Shaping a minibinder for a deazaflavin-dependent oxidoreductase

A tryptophan on a loop near the N terminus marks the binding site on this target, a nitroreductase family deazaflavin-dependent oxidoreductase from Actinomycetota.

The target sequence is: MSQYEPSPWEPIADHVERYLSTNGEDGFLWEGAETIVLTTTGAKSGKLRRTPLIRVTDGERYFCVASMGGAPNNPQWFHNMVANPSVTVQDRADVHNLVARVATPEEKAKYWSIATAAWPAYDAYQASTERDIPLVICEKA

The starting minibinder, 78 residues long, is: NKFGLNLSKEAKKELKQFIEGYIKEGGLFTYSSMKKALEKRIGKYASEETIEKVADELLVFINENFKKLMEFKKWVEQ

The two are predicted to dock like this:
């Protein structure tokens, strides 16, 4: 049985606790954008890790953008989902058990506007880095 | 000084480690969660007013771009 390991970085651990304990009543809005909590399995530890992300959805699927504000490296949750694609997305009170996969270039081009509609800064982040920011598609198996 | 902050060597050391933790973990968080964490780490080295100013600046840097955050980190390291 996998156990939850809170982020060692206190602001994320605190945000996750408040979001989950209130079904998003505390934490759903971040800088005017809607958010979700993504649960992945740590690639090395096997423990559950939880990360708040911008809520990006087309009503059928969730999308997770590995932007890190344009940093040169992908975030740890991305590596976790590549190692184990079984993820959970909590959207307020709704909990979805989903399968994650990295969008192909064609899929990223197709769906990117949904992401920028949710958080327009993604275009600036992509322009600021040579890293091709992954778009992760989370959908039912 | 470039950021308008008067921080002791002790506060700068703690702040450097705090920024490094964000870079490693990533993700989103509220202002109140960040302020609470900063109070815990630098509260004995800095006033509440200074902590709020640091929290405001970090939120701006994190939201706007990674480069600005790195400029701040470099300044803290001096």
């Amino acid at each position: 049985m996998s156990q939850y390991e809170p982020s060692p970085w206190e602001p994320i651990a605190d945000h996750v606790e408040r979001y989950l304990s209130t079904n998003g009543e505390d934490g759903f809005l971040w800088e005017g954008a809607e958010t979700i909590v993504l649960t992945t399995t740590g690639a090395k530890s096997g423990k559950l890790r939880r990360t708040p992300l911008i809520r990006v959805t087309d009503g059928e699927r969730y999308f997770c953008v590995a932007s890190m504000g344009g940093a040169p490296n992908n975030p740890q949750w991305f590596h976790n989902m590549v190692a184990n694609p079984s993820v959970t997305v909590q959207d307020r009170a709704d909990v979805h058990n989903l399968v994650a996969r990295v969008a192909t270039p064609e899929e990223k081009a197709k769906y990117w506007s949904i992401a920028t509609a949710a958080w327009p800064a993604y275009d600036a982040y992509q322009a600021s880095t040579e890293r091709d920011i992954p778009l992760v598609i989370c959908e039912k198996a | 000084n470039k950021f308008g902050l008067n921080l002791s060597k002790e506060a700068k050391k703690e702040l450097k480690q705090f920024i490094e933790g964000y870079i490693k973990e990533g993700g989103l968080f509220t202002y109140s969660s960040m302020k609470k964490a900063l109070e815990k780490r630098i509260g004995k080295y800095a006033s509440e007013e200074t902590i709020e100013k640091v929290a405001d600046e970090l939120l701006v840097f994190i939201n706007e771009n990674f480069k600005k955050l790195m400029e701040f980190k470099k300044w803290v390291e001096q």

All structures and binding outcomes here are computed predictions, not measurements. Each mutant is made from, and compared with, the best design so far, called the incumbent. Mutations are always in the binder.

Could L28H with R41N give the binder a tighter hold? No, a looser hold is predicted. Loop residue L28 rests against target W30, P52, L53 and I54, while R41 in helix 2 forms a salt bridge with target E10. The mutant cannot be placed reliably, but losing either the nonpolar packing or the charge pair could account for the result.

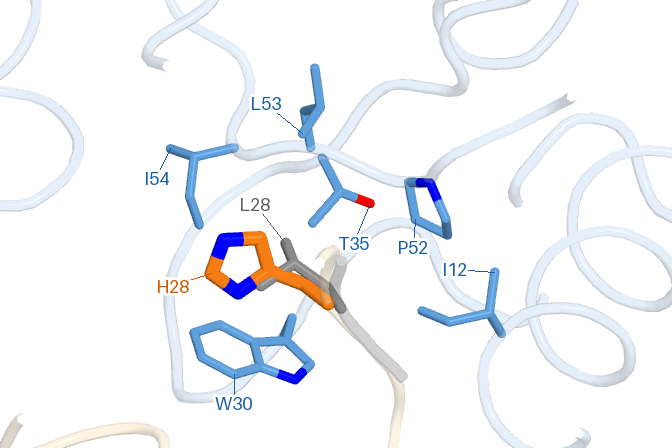
L28H near target W30, P52, L53 and I54, with the old side chain gray, the new one orange and target residues blue. These views use one predicted model apiece and draw its polar contacts as dashes; only those that persist from model to model count as bonds in the text.

What is the expected outcome of Y22Q, S33T and M34Y together? Binding is likely much impaired. In the incumbent, Y22 in helix 1 lies against target W9. In helix 2, S33 hydrogen bonds to target D14 and R18, and M34 grazes target P11. No dependable complex emerges, and the three effects cannot be separated.

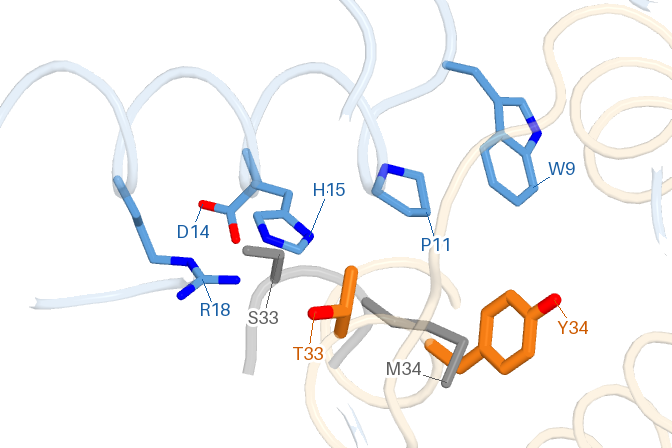
S33T and M34Y with target W9, P11, D14 and R18.

Would T30L be expected to bind less well than the incumbent? No, far better binding is predicted. This loop position keeps its backbone hydrogen bond to target H15 and trades a hydrogen bond to target R18 for packing against target H15, R18 and G27. Leucine probably suits the spot because even histidine and arginine offer flat or nonpolar surfaces to cover. T30L is carried forward.

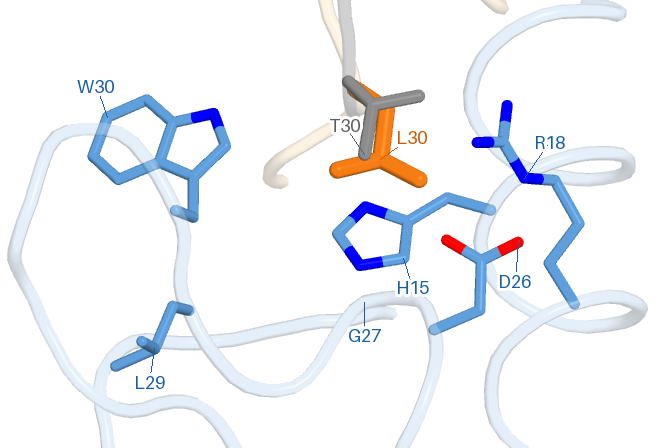
T30L with target H15, R18, G27 and W30.

Which is predicted to bind more tightly, the Y22D, N63S mutant or the incumbent? The incumbent, by a wide margin. Its Y22 contacts target W9 and M68, and its N63 in helix 3 meets target W30 and Y125. The mutant's placement is uncertain, though both shorter side chains plausibly give up packing.

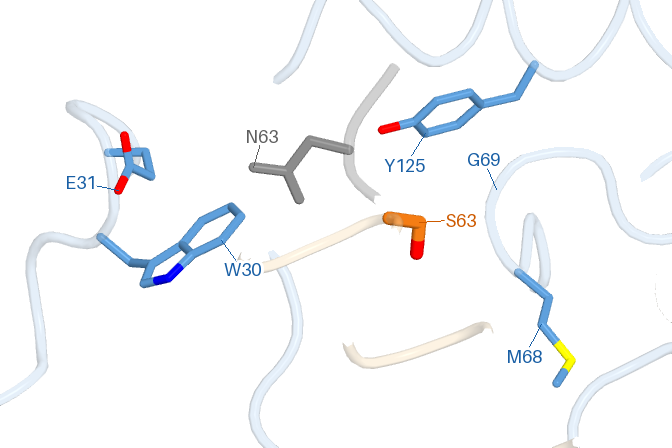
N63S with target W30, E31 and Y125.

Could M34K tighten the binder's grip? No, the modelled grip is far looser. Methionine sits against target P11, which lysine only brushes. That small change hardly explains so large a loss, especially as other contacts appear. Perhaps a charge is poorly tolerated in these nonpolar surroundings.

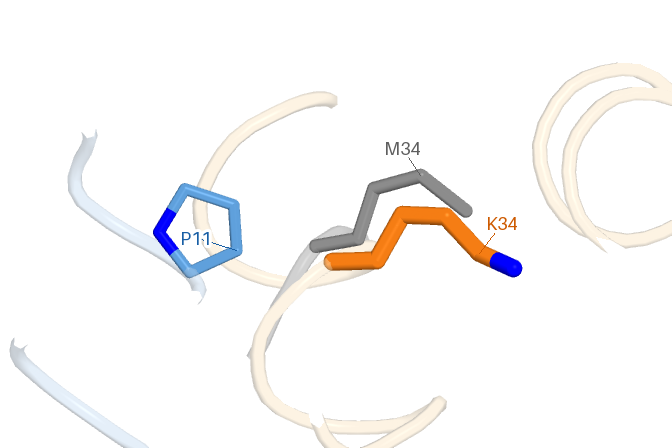
M34K beside target P11.

How is L30K expected to fare against the incumbent? It likely binds far worse. Lysine gains a salt bridge with target D26, but gives up leucine's packing and brings a positive charge close to target R18. Binder S32 and S33 lose their hydrogen bonds to that arginine, and binder K36 loses its salt bridge with target D14. Repulsion may be unsettling the whole polar cluster.

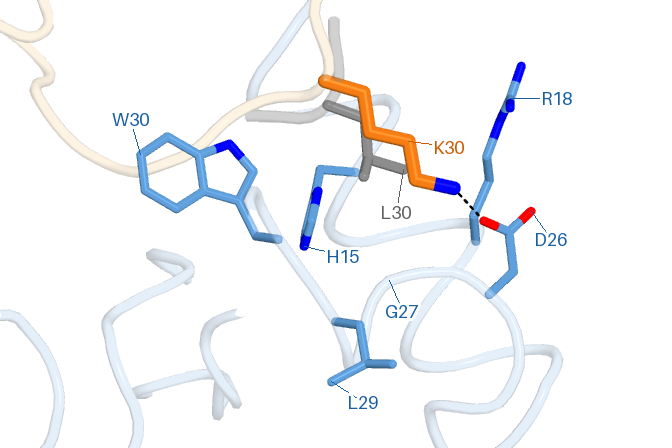
L30K with target H15, R18 and D26.

Should F29V with I62M be expected to weaken binding? No, better binding is predicted. In the loop, valine preserves phenylalanine's contacts with target W9 and P11 and the backbone hydrogen bond to target W30. In helix 3, isoleucine scarcely reaches target G69, whereas methionine settles against target W9. Either mutation may supply the gain, which comes despite lost hydrogen bonds to target S7 and P52. Both are kept.

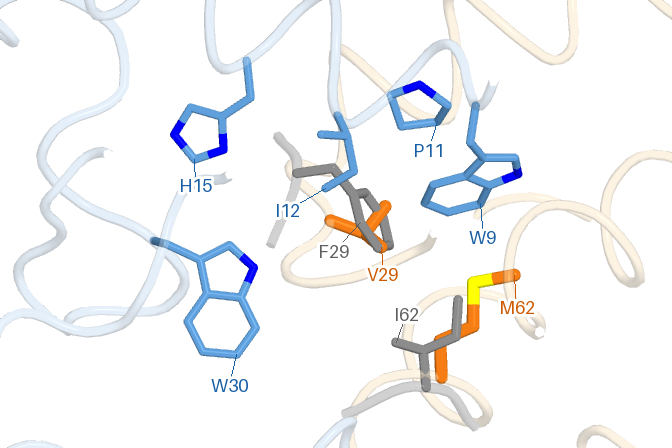
F29V and I62M with target W9, P11 and W30.

Between L59Y and the incumbent, which binds more tightly in the model? Neither; they look equivalent. Leucine in helix 3 only skims target E31, while tyrosine lies against it and adds a hydrogen bond. Packing on target M68 and W30 is lost elsewhere, possibly cancelling the benefit. The incumbent stays.

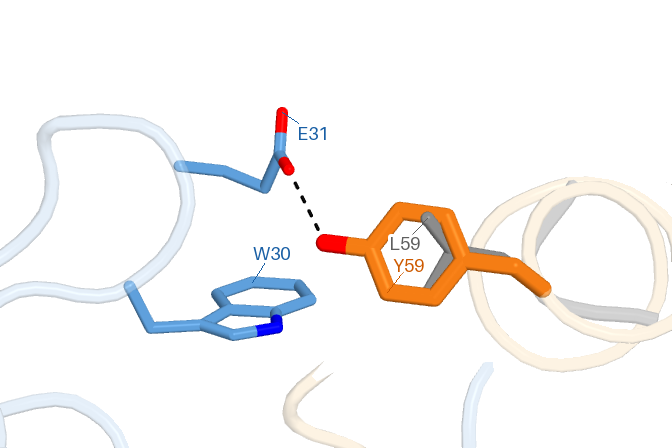
L59Y with target W30 and E31.

Could L28F, S33Y and M62V together strengthen the hold? No, a much looser hold is predicted, with no trustworthy bound arrangement. Aromatic rings may crowd the places where L28 meets target W30 and I54 and where S33 bonds to target D14 and R18. Valine may also fall short of target W9, which M62 reaches. No single cause is isolated.

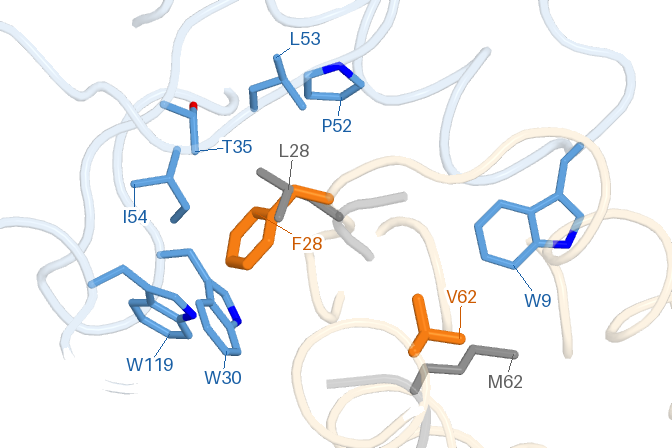
L28F and M62V with target W9, W30, P52 and I54.

What outcome is expected when K40R accompanies L59Y? Binding is likely comparable to the incumbent's. Neither lysine nor arginine at position 40 in helix 2 makes lasting contact with the target. Tyrosine again bonds to target E31, and binder Y22 again loses target M68. Neither mutation is adopted.

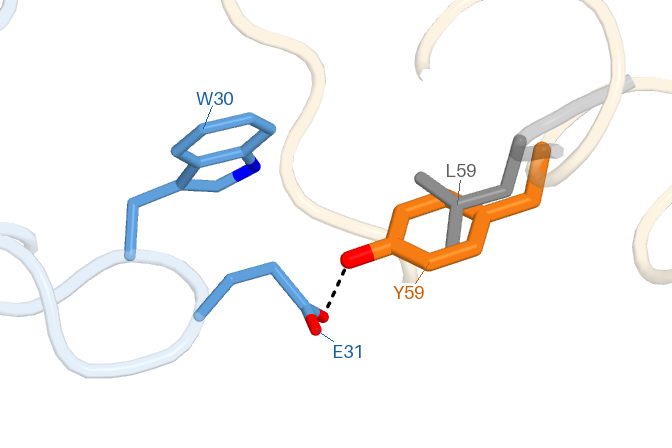
L59Y beside target W30 and E31.

Would the M34L, L59Y, E64F mutant be expected to bind less well? No, an improvement is predicted. Position 64 in helix 3 goes from no stable contact to packing against target W30, E31 and W119. Binder Y59 hydrogen bonds to target W30 and E31, and L34, like the incumbent's methionine, just grazes target P11. Since L59Y alone changes little, the new ring at 64 is an attractive explanation, though it is not tested alone. All three are carried forward.

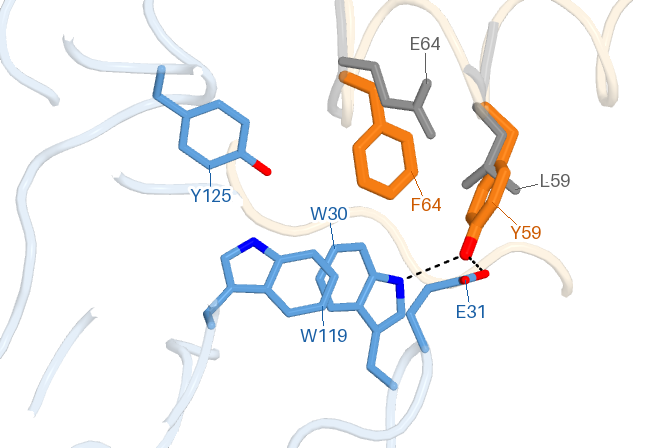
E64F and L59Y with target W30, E31, W119 and Y125.

Which has the tighter predicted binding, the F18I, L34F mutant or the incumbent? The incumbent, by far. F18 in helix 1 covers target W9 and P11, while isoleucine retains only the backbone hydrogen bond to W9. The new F34 reaches that tryptophan, but packing on target M68 and W30 is lost elsewhere. A ring at 34 apparently cannot stand in for one at 18.

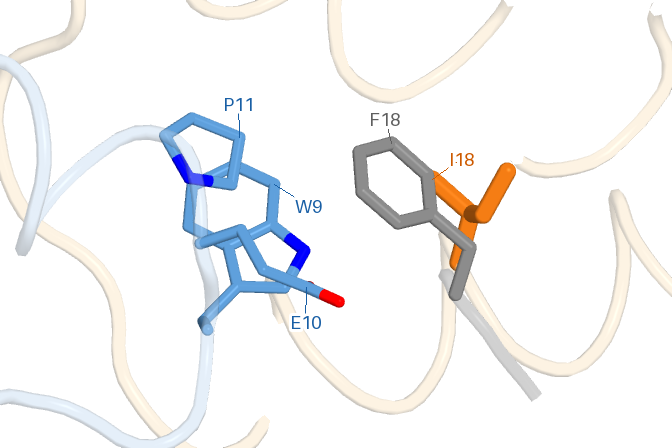
F18I with target W9, E10 and P11.

Could V29A give a firmer hold? No, the predicted hold stays similar. Alanine exchanges valine's contact with target W9 for contacts with target P11 and I12, and the backbone hydrogen bond to target W30 survives. This suggests that the backbone matters more here than side chain size. The incumbent keeps valine.

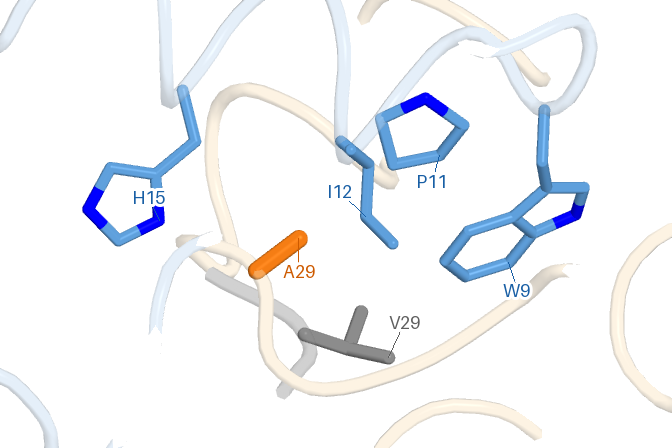
V29A with target W9, P11 and I12.

What is expected of G21Y, G27L and F66V combined? Binding is likely greatly impaired. Both glycines have only marginal contacts; Y21 in helix 1 now meets target P8 and W9, and loop residue L27 meets target T51 and M68. In helix 4, however, valine loses phenylalanine's packing on target A71 and P72. That loss, or strain from replacing the glycines, may outweigh the additions.

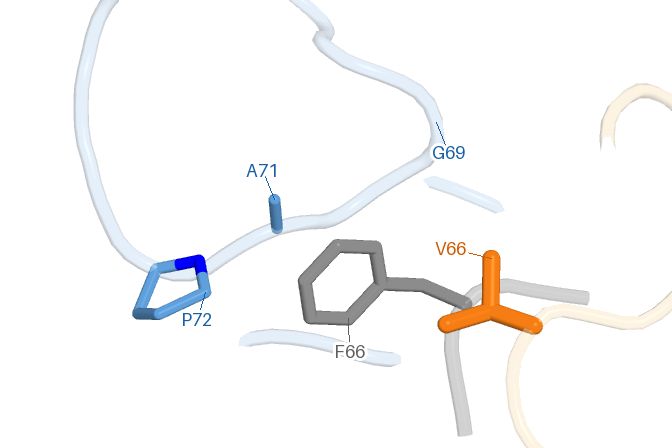
F66V with target G69, A71 and P72.

Would F18L be expected to bind less well than the incumbent? Yes, its predicted binding is weaker. Leucine keeps the backbone hydrogen bond and the packing with target W9 but no longer reaches target P11. As a lone mutation, it points directly to the value of phenylalanine, whose broad ring probably helps by spanning both residues.

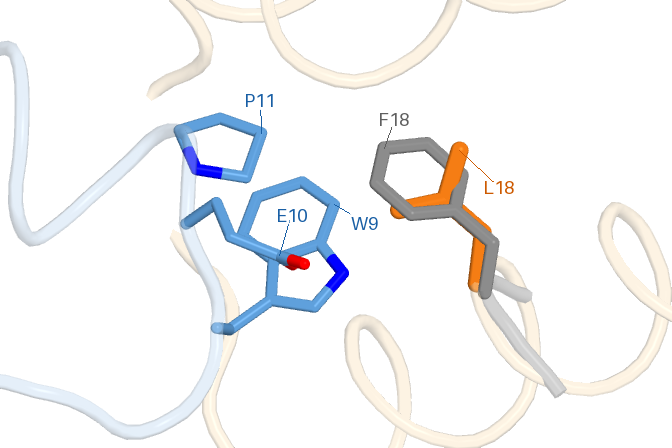
F18L with target W9, E10 and P11.

Of the G27W, V29F, S33L mutant and the incumbent, which is modelled to bind more tightly? The incumbent, by a large margin. The binder shifts on the target: W27 reaches target I12 and P52, F29 lacks the backbone hydrogen bond to target W30, and L33 lies against target P11 and W30. Leucine cannot make serine's hydrogen bonds to target D14 and R18, and neighboring polar links vanish too. Lost bonding and added bulk may both contribute.

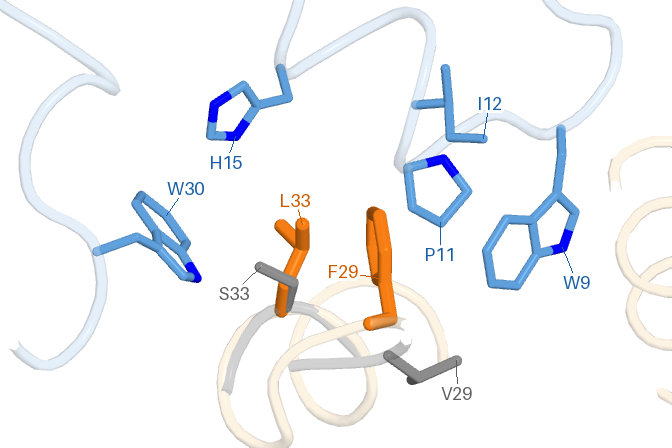
S33L and V29F with target W9, P11 and W30, the old binder laid onto the new pose.

Could Y22W with F64L improve the grip? No, a looser grip is predicted. Tryptophan preserves tyrosine's contacts with target W9 and M68. Leucine gives up phenylalanine's packing on target W30, E31 and W119, and merely brushes target W119 and Y125. Position 64 is therefore the likelier cause, though the pairing leaves this unproven. The incumbent stands.

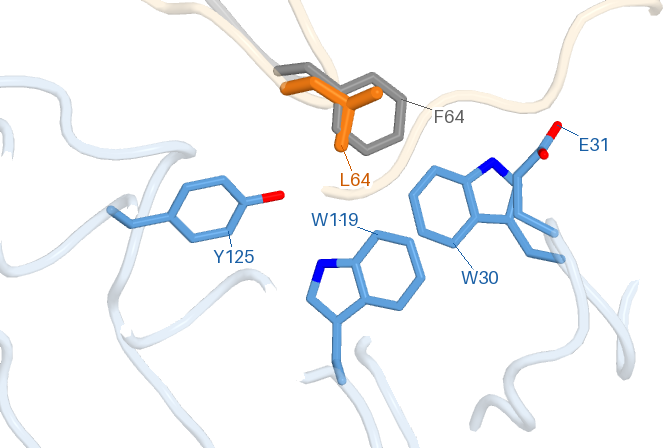
F64L with target W30, E31, W119 and Y125.

The best design overall carries F29V, T30L, M34L, L59Y, I62M and E64F, and is predicted to bind far better than the start, with a confidently modelled interface.

Its sequence is: NKFGLNLSKEAKKELKQFIEGYIKEGGLVLYSSLKKALEKRIGKYASEETIEKVADELYVFMNFNFKKLMEFKKWVEQ

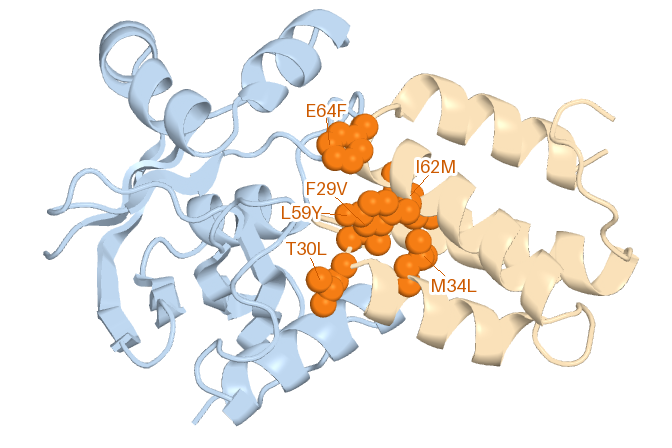
The whole final complex, with the target pale blue, the binder pale orange and side chains that differ from the start as orange spheres.

The predictions favor a binder that surrounds target W9 and W30 with largely nonpolar side chains. Binder F18, Y22, V29 and M62 gather around W9, with phenylalanine preferred to leucine at 18 and alanine also tolerated at 29. Binder L28, N63 and F64 lie against W30, joined by a hydrogen bond from Y59. Aromatic rings appear useful at 64, reaching target W119, and at 66, against target A71 and P72.

Along the target helix, the predictions favor leucine at binder position 30 against target H15, the clearest gain from a single mutation. Beside it, the best design keeps small hydrogen bonding serines at 32 and 33 facing the target's D14 and R18 patch, while binder E25, K36 and R41 pair with target R49, D14 and E10, respectively. Position 34 accepts methionine or leucine.

The predictions argue most directly against lysine at binder position 30 or 34. On the less certain evidence of combined mutations, they also discourage enlarging binder S33, replacing binder L28 or G27, and trading the rings at 22, 64 and 66 for smaller side chains.